Designing a minibinder for an RloB-like protein

The target, an RloB-like protein from Cyanophyceae, possibly one domain of it: MSRNKERQSQSRSDKGFTERILGTRDTIPTFLIVCEGEKTEPNYFKSFPVSTRPEVTIIGASCETVAVVNKAIELMTAKKFDRVWCVFDRDPSKVNNTAHRFREALKIAAKENINVAYSNECFEIWYLLHFHYFNTGVPRSDYKKKLTKLLGCDYEKNSDDMYVKLEDKQTQAIKHAKNLLASYDPHEPENDNPATTVHLLVEELNRYIR

The starting binder, 68 residues with three helices: MSAEEEVEAELDALDDRLAEAGDDAGSVLTKLIMGLEPTFPPSFSEEDREQYARAFRALRELRRRRRQ

Co-folded model of the target and the binder:
Amino acid sequence: MSRNKERQSQSRSDKGFTERILGTRDTIPTFLIVCEGEKTEPNYFKSFPVSTRPEVTIIGASCETVAVVNKAIELMTAKKFDRVWCVFDRDPSKVNNTAHRFREALKIAAKENINVAYSNECFEIWYLLHFHYFNTGVPRSDYKKKLTKLLGCDYEKNSDDMYVKLEDKQTQAIKHAKNLLASYDPHEPENDNPATTVHLLVEELNRYIR
Amino acid sequence: MSAEEEVEAELDALDDRLAEAGDDAGSVLTKLIMGLEPTFPPSFSEEDREQYARAFRALRELRRRRRQ
């Protein structure tokens, strides 16, 4: 019984991935990752070398935090997923991203067993934590400047190589994110700035890379 | 092994049990970080749930002290 019927997406790096004995269906879970952003977060998570492609659905830039969660609920009702994550920011520059609505999104997600990888005030705090521990607020306008210095080249929101660029620093980024969250007691996600829980999603994906 | 490393290992073992029960280990941690009530699988006794919450609080305290 030859069989190579179970094809994986071949666009991913599969460093050290070995052939499957018997060609049985994988036990690797499927992920639904619903991102508020159209480019930054989807490009980053699509780059993870999991043995099965993460399914990533992008919500338009005009979506609010609650709308991202409602989209995830819609998608998980239509199809079964083993892991469901929402990725969104606590961005007070957006009219509909109030503290109240951010908390509401977190409560709805928790009720539906949807996990949230949030960042205050933006996803780029996760990138910054790859280089240094940061516990003081960085104005939103300064993230690009800081990342450009640290990367040694212009940071672009539509970049599709940030996973590869930062991969060797990911372990320290996880450590920094954990320490940053621990600095807040009690936790107030809508007020804790800077903060991110992206490391929790990263750790979950890492459990399933080759 | 440091006290922090011991508590981390305890949480890792509990997370592995969550994953074996078919649950998302990130779901429990995420809810605790958010200050929300986590949902545990039926295989987790009340004692197991208390152990998880206690280990989470202990780890947070140890990390807070280390940074000061």

The target site spans helices (including L106, A110, N179, L181, L200 and E204), strands (R83, W85, N115, V116) and loops (Y133, D185, H187). Nothing here was measured: structures and effects on binding are all computed. Each mutant is compared with the parent sequence, the best design so far. Swapped residues are always the binder's, and the partners they touch are the target's.

1. The starting binder has no reliable pose, so its contacts are unknown. What comes of M34E+R60L, in helices 2 and 3? The mutant ranks lower. It too lacks a settled pose, so contacts offer no explanation.

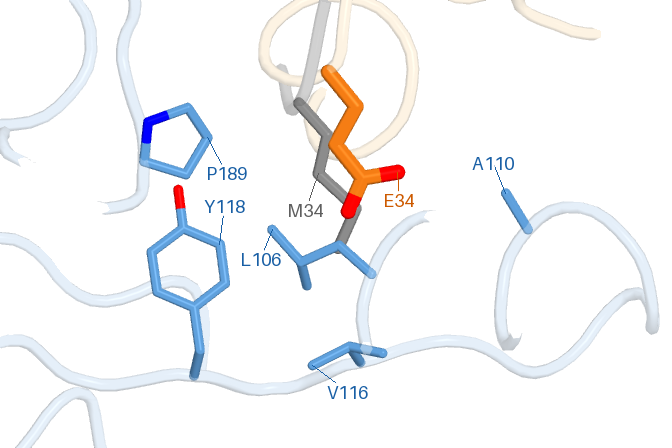
M34E near target L106, A110 and V116, with the old side chain gray, the new one orange and target residues blue. Only one of the repeated predictions is pictured each time, with dashes for its possible hydrogen bonds; the description keeps to bonds found in a majority of the models.

2. How about D16G+R60I, in helices 1 and 3, again with no known contacts? Predicted affinity is lower. No pose emerges, though glycine may weaken helix 1.

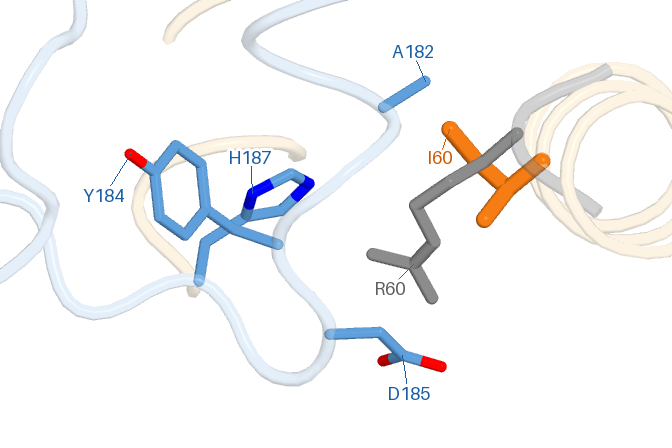
R60I near target A182, D185 and H187.

3. What if R60Q+R67Q replaces two helix 3 arginines, whose partners are likewise unknown? The mutant ranks far higher and becomes the parent sequence. It now has a defined pose: Q60 rests on A182 and hydrogen-bonds to H187, while Q67 bonds to Y133 and the N179 backbone. Neutral amides, which both donate and accept hydrogen bonds, probably suit this patch, though the swaps share the credit.

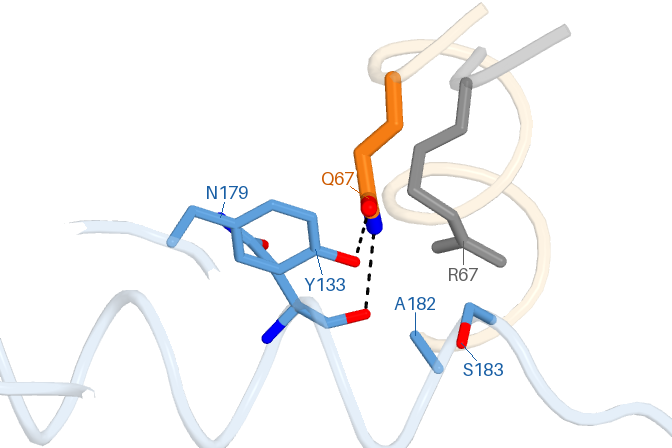
R67Q near target Y133, N179 and A182.

4. Binder K31, in helix 2, lies against A110 and hydrogen-bonds to N113, while Q60 meets A182 and H187. What does K31R+Q60R do? It is expected to hurt badly. The pose becomes uncertain. Arginine may fit poorly beside H187, but K31R could also be responsible.

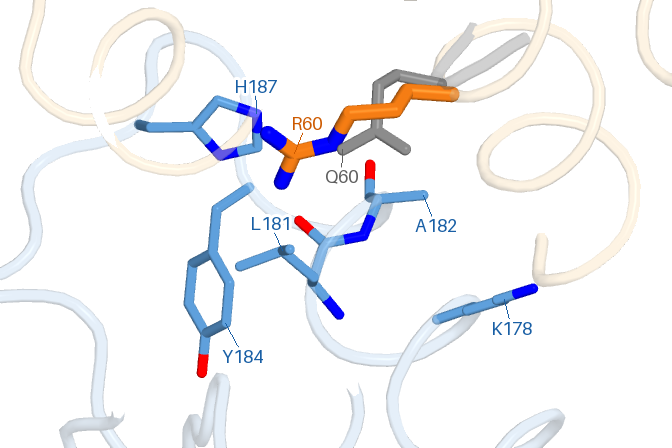
Q60R overlaid on the parent's pose, near target A182 and H187.

5. Binder E20, in helix 1, has no steady partner, and I33, in helix 2, packs against L181 and H187. How does E20Y+I33D fare? Predicted affinity is much lower, and no dependable pose remains. Burying a charge where isoleucine sat is the likelier cause.

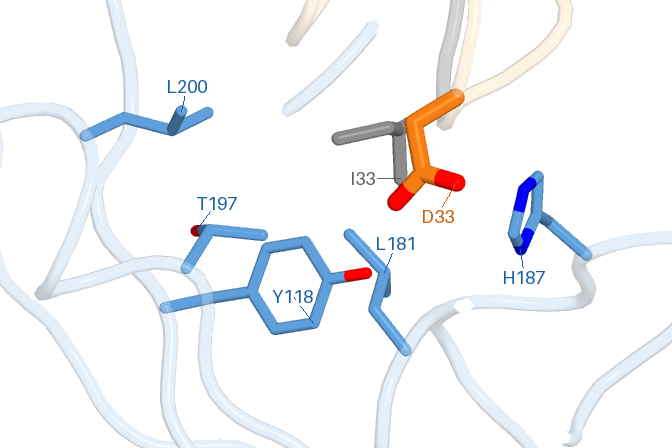
I33D overlaid on the parent's pose, near target L181 and H187.

6. Binder D24, in a loop, forms a salt bridge with R83 but sits near the similarly charged E204. T30, in helix 2, grazes V116 and L200. What follows from D24S+T30N? The mutant is expected to be a stronger binder, and both swaps are kept. S24 hydrogen-bonds to E204, and N30 to the V116 backbone. Relieving repulsion and bonding to a strand plausibly outweigh the lost salt bridge.

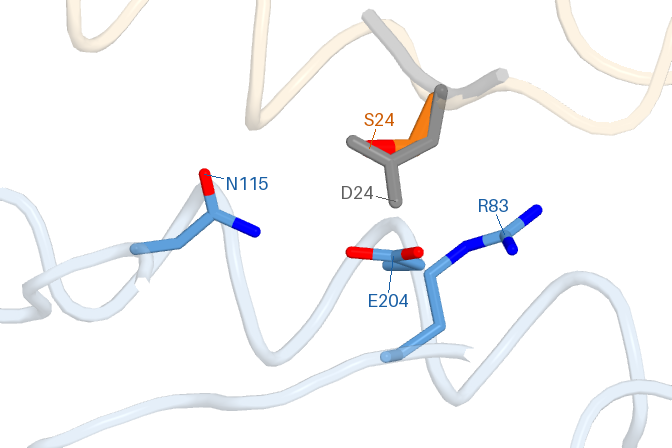
D24S near target R83 and E204.

7. Binder S27, in helix 2, brushes N113 and N115, while Q67 bonds to Y133 and the N179 backbone. Where does S27D+Q67E land? It ranks far lower. D27 makes a backbone hydrogen bond to N115 and E67 keeps Y133, but the bonds from binder positions 67 and 30 to the target backbone vanish. Glutamate cannot donate a hydrogen bond as glutamine does, which may explain part of the drop.

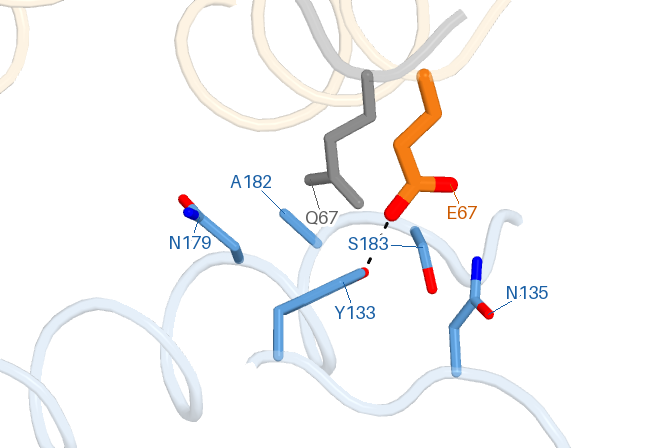
Q67E near target Y133 and N179.

8. Binder K31 now only skims A110 and N113, and M34 leans on L106. What is the effect of K31M+M34R? A much weaker binder is expected, with no trustworthy pose. A charge against L106 is a plausible culprit, though K31M is not tested separately.

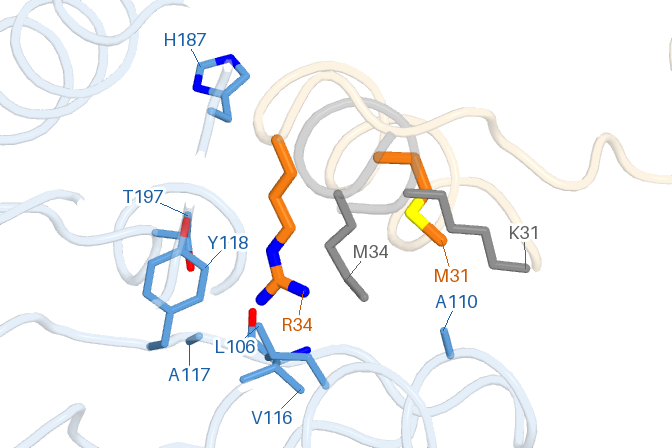
M34R and K31M overlaid on the parent's pose, near target L106, A110 and V116.

9. Binder S24 touches R83 and hydrogen-bonds to E204. What does S24E do alone? Predicted affinity falls steeply. The pose is no longer defined. Aspartate here did allow a pose, so glutamate's extra length may add crowding to the repulsion from E204.

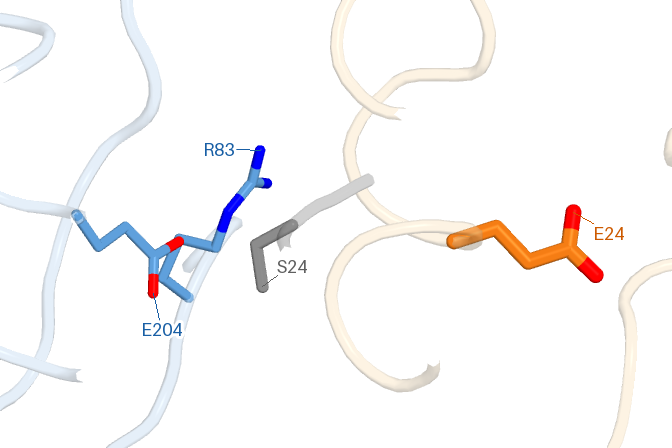
S24E overlaid on the parent's pose, near target R83 and E204.

10. Binder N30 bonds to the V116 backbone, and I33 sits against L181 and H187. What happens with N30D+I33S? The pair is expected to hurt greatly, and the binder has no clear placement. Aspartate lacks the amide's hydrogen-bond donor and serine lacks isoleucine's nonpolar bulk, so either could be to blame.

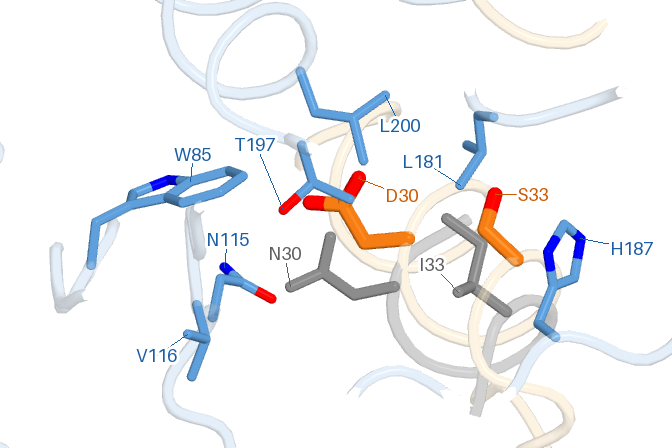
N30D and I33S overlaid on the parent's pose, near target V116, L181 and H187.

11. Binder M34 contacts L106, while R63, in helix 3, lies against A182 and the similarly charged K178. How does M34F+R63E compare? It ranks much lower. F34 spreads onto A110, V116 and P189, and E63 bonds to Y133, but binder R66 and Q67 lose their hydrogen bonds to N179. Helix 3 may have shifted, costing more than the added packing repays.

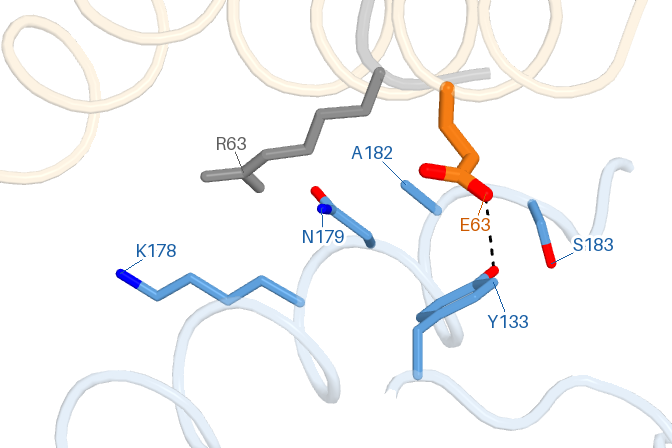
R63E near target Y133, K178 and N179.

12. Binder E20 still has no regular partner. What about E20F? Predicted affinity is lower. F20 finds no steady partner either, so contacts do not explain the result.

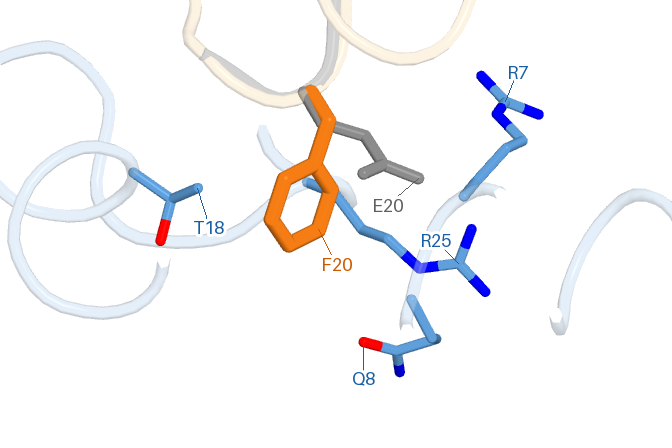
E20F, with the old binder overlaid on the new pose, near target R7, Q8, T18 and R25.

13. Binder A25, at the start of helix 2, has no lasting contact. What does A25P bring? It is expected to help and joins the parent sequence. P25 lightly touches E204 and R207. Proline often suits a helix's first turn and may stiffen this end of the interface.

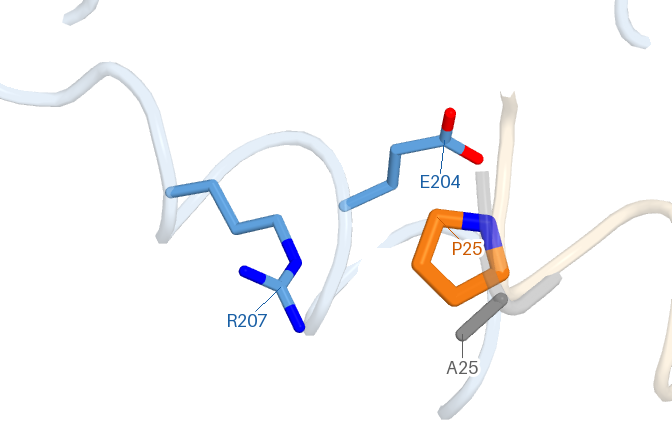
A25P near target E204 and R207.

14. Binder G26, in helix 2, makes glancing contact with W85, L200 and E204, as loop residue L36 does with A110. What comes of G26S+L36F? Predicted affinity is higher, and both swaps carry forward. S26 packs against its three neighbors and bonds to the L200 backbone, while F36 covers L106, K107 and A110. Binder N30 and I33 also gain packing, suggesting a snugger fit along helix 2.

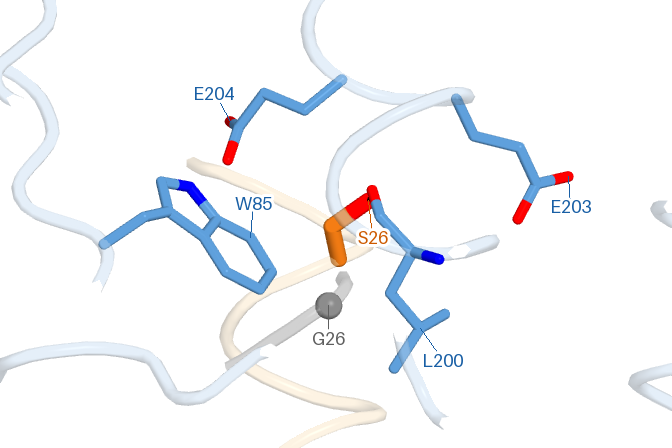
G26S near target W85, L200 and E204.

15. Binder S27 now hydrogen-bonds to N115. How does S27D do by itself? The mutant ranks lower. D27 only grazes N115, so the lost bond is a likely cost. This swap may also have contributed to the drop in mutant 7.

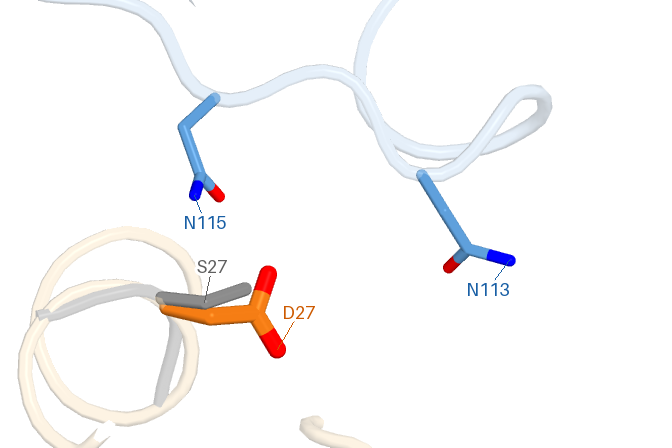
S27D near target N113 and N115.

16. Binder I33 packs against L181, H187 and T197, and R63 against K178 and A182. What does I33L+R63K do? Predicted affinity is about the same, and the parent sequence stays. L33 keeps L181 and H187 but loses T197, while K63 leaves K178 and bonds to N179. Similar chemistry seems tolerated, though opposite effects could be cancelling.

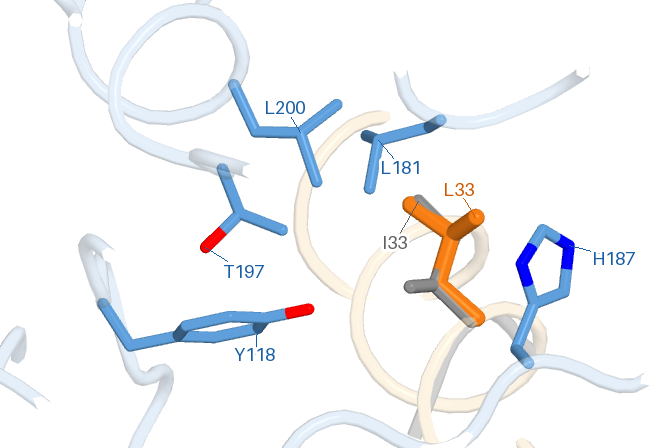
I33L near target L181, H187 and T197.

17. Binder A19, in helix 1, just reaches R207, and R66, in helix 3, hydrogen-bonds to N179. Where does A19V+R66A rank? About level with the parent sequence, which is retained. V19 remains a marginal contact and A66 has no steady partner, suggesting that the R66 bond is dispensable.

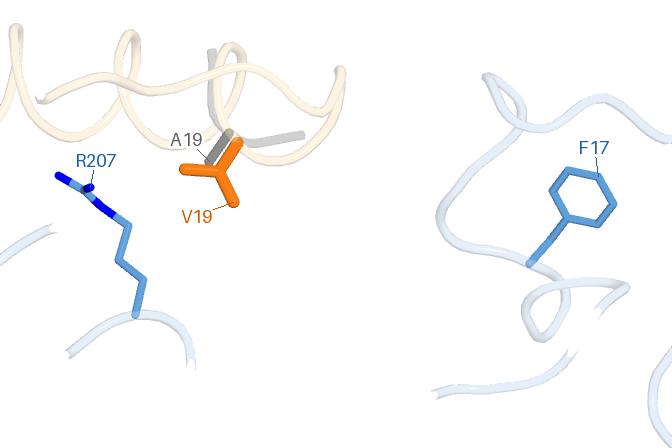
A19V near target F17 and R207.

The best design is mutant 14, which carries D24S+A25P+G26S+T30N+L36F+R60Q+R67Q, has a well-defined predicted interface and ranks far above the start: MSAEEEVEAELDALDDRLAEAGDSPSSVLNKLIMGFEPTFPPSFSEEDREQYARAFRALQELRRRRQQ

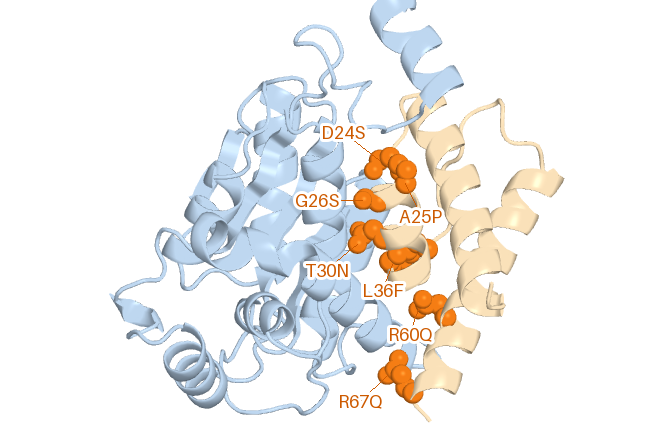
The final complex, with the target pale blue, the binder pale orange and side chains that differ from the start as orange spheres.

What does this target want? Around the start of binder helix 2, the predictions favor proline at 25 and small, neutral hydrogen-bonding side chains: S24 for target E204, S26 for the L200 backbone, S27 for N115 and N30 for the V116 backbone. Further along they favor nonpolar packing, with isoleucine or leucine at 33 against target L181 and H187, and M34 and F36 against L106. On helix 3 they favor glutamine at 60, facing target H187, and at 67, facing Y133 and N179.

The predictions disfavor acids at binder positions 24 and 27, and phenylalanine at 20. On the weaker evidence of paired swaps, they also disfavor acids at 30, 63 and 67, polar or charged residues at 33 and 34, and arginine at 60.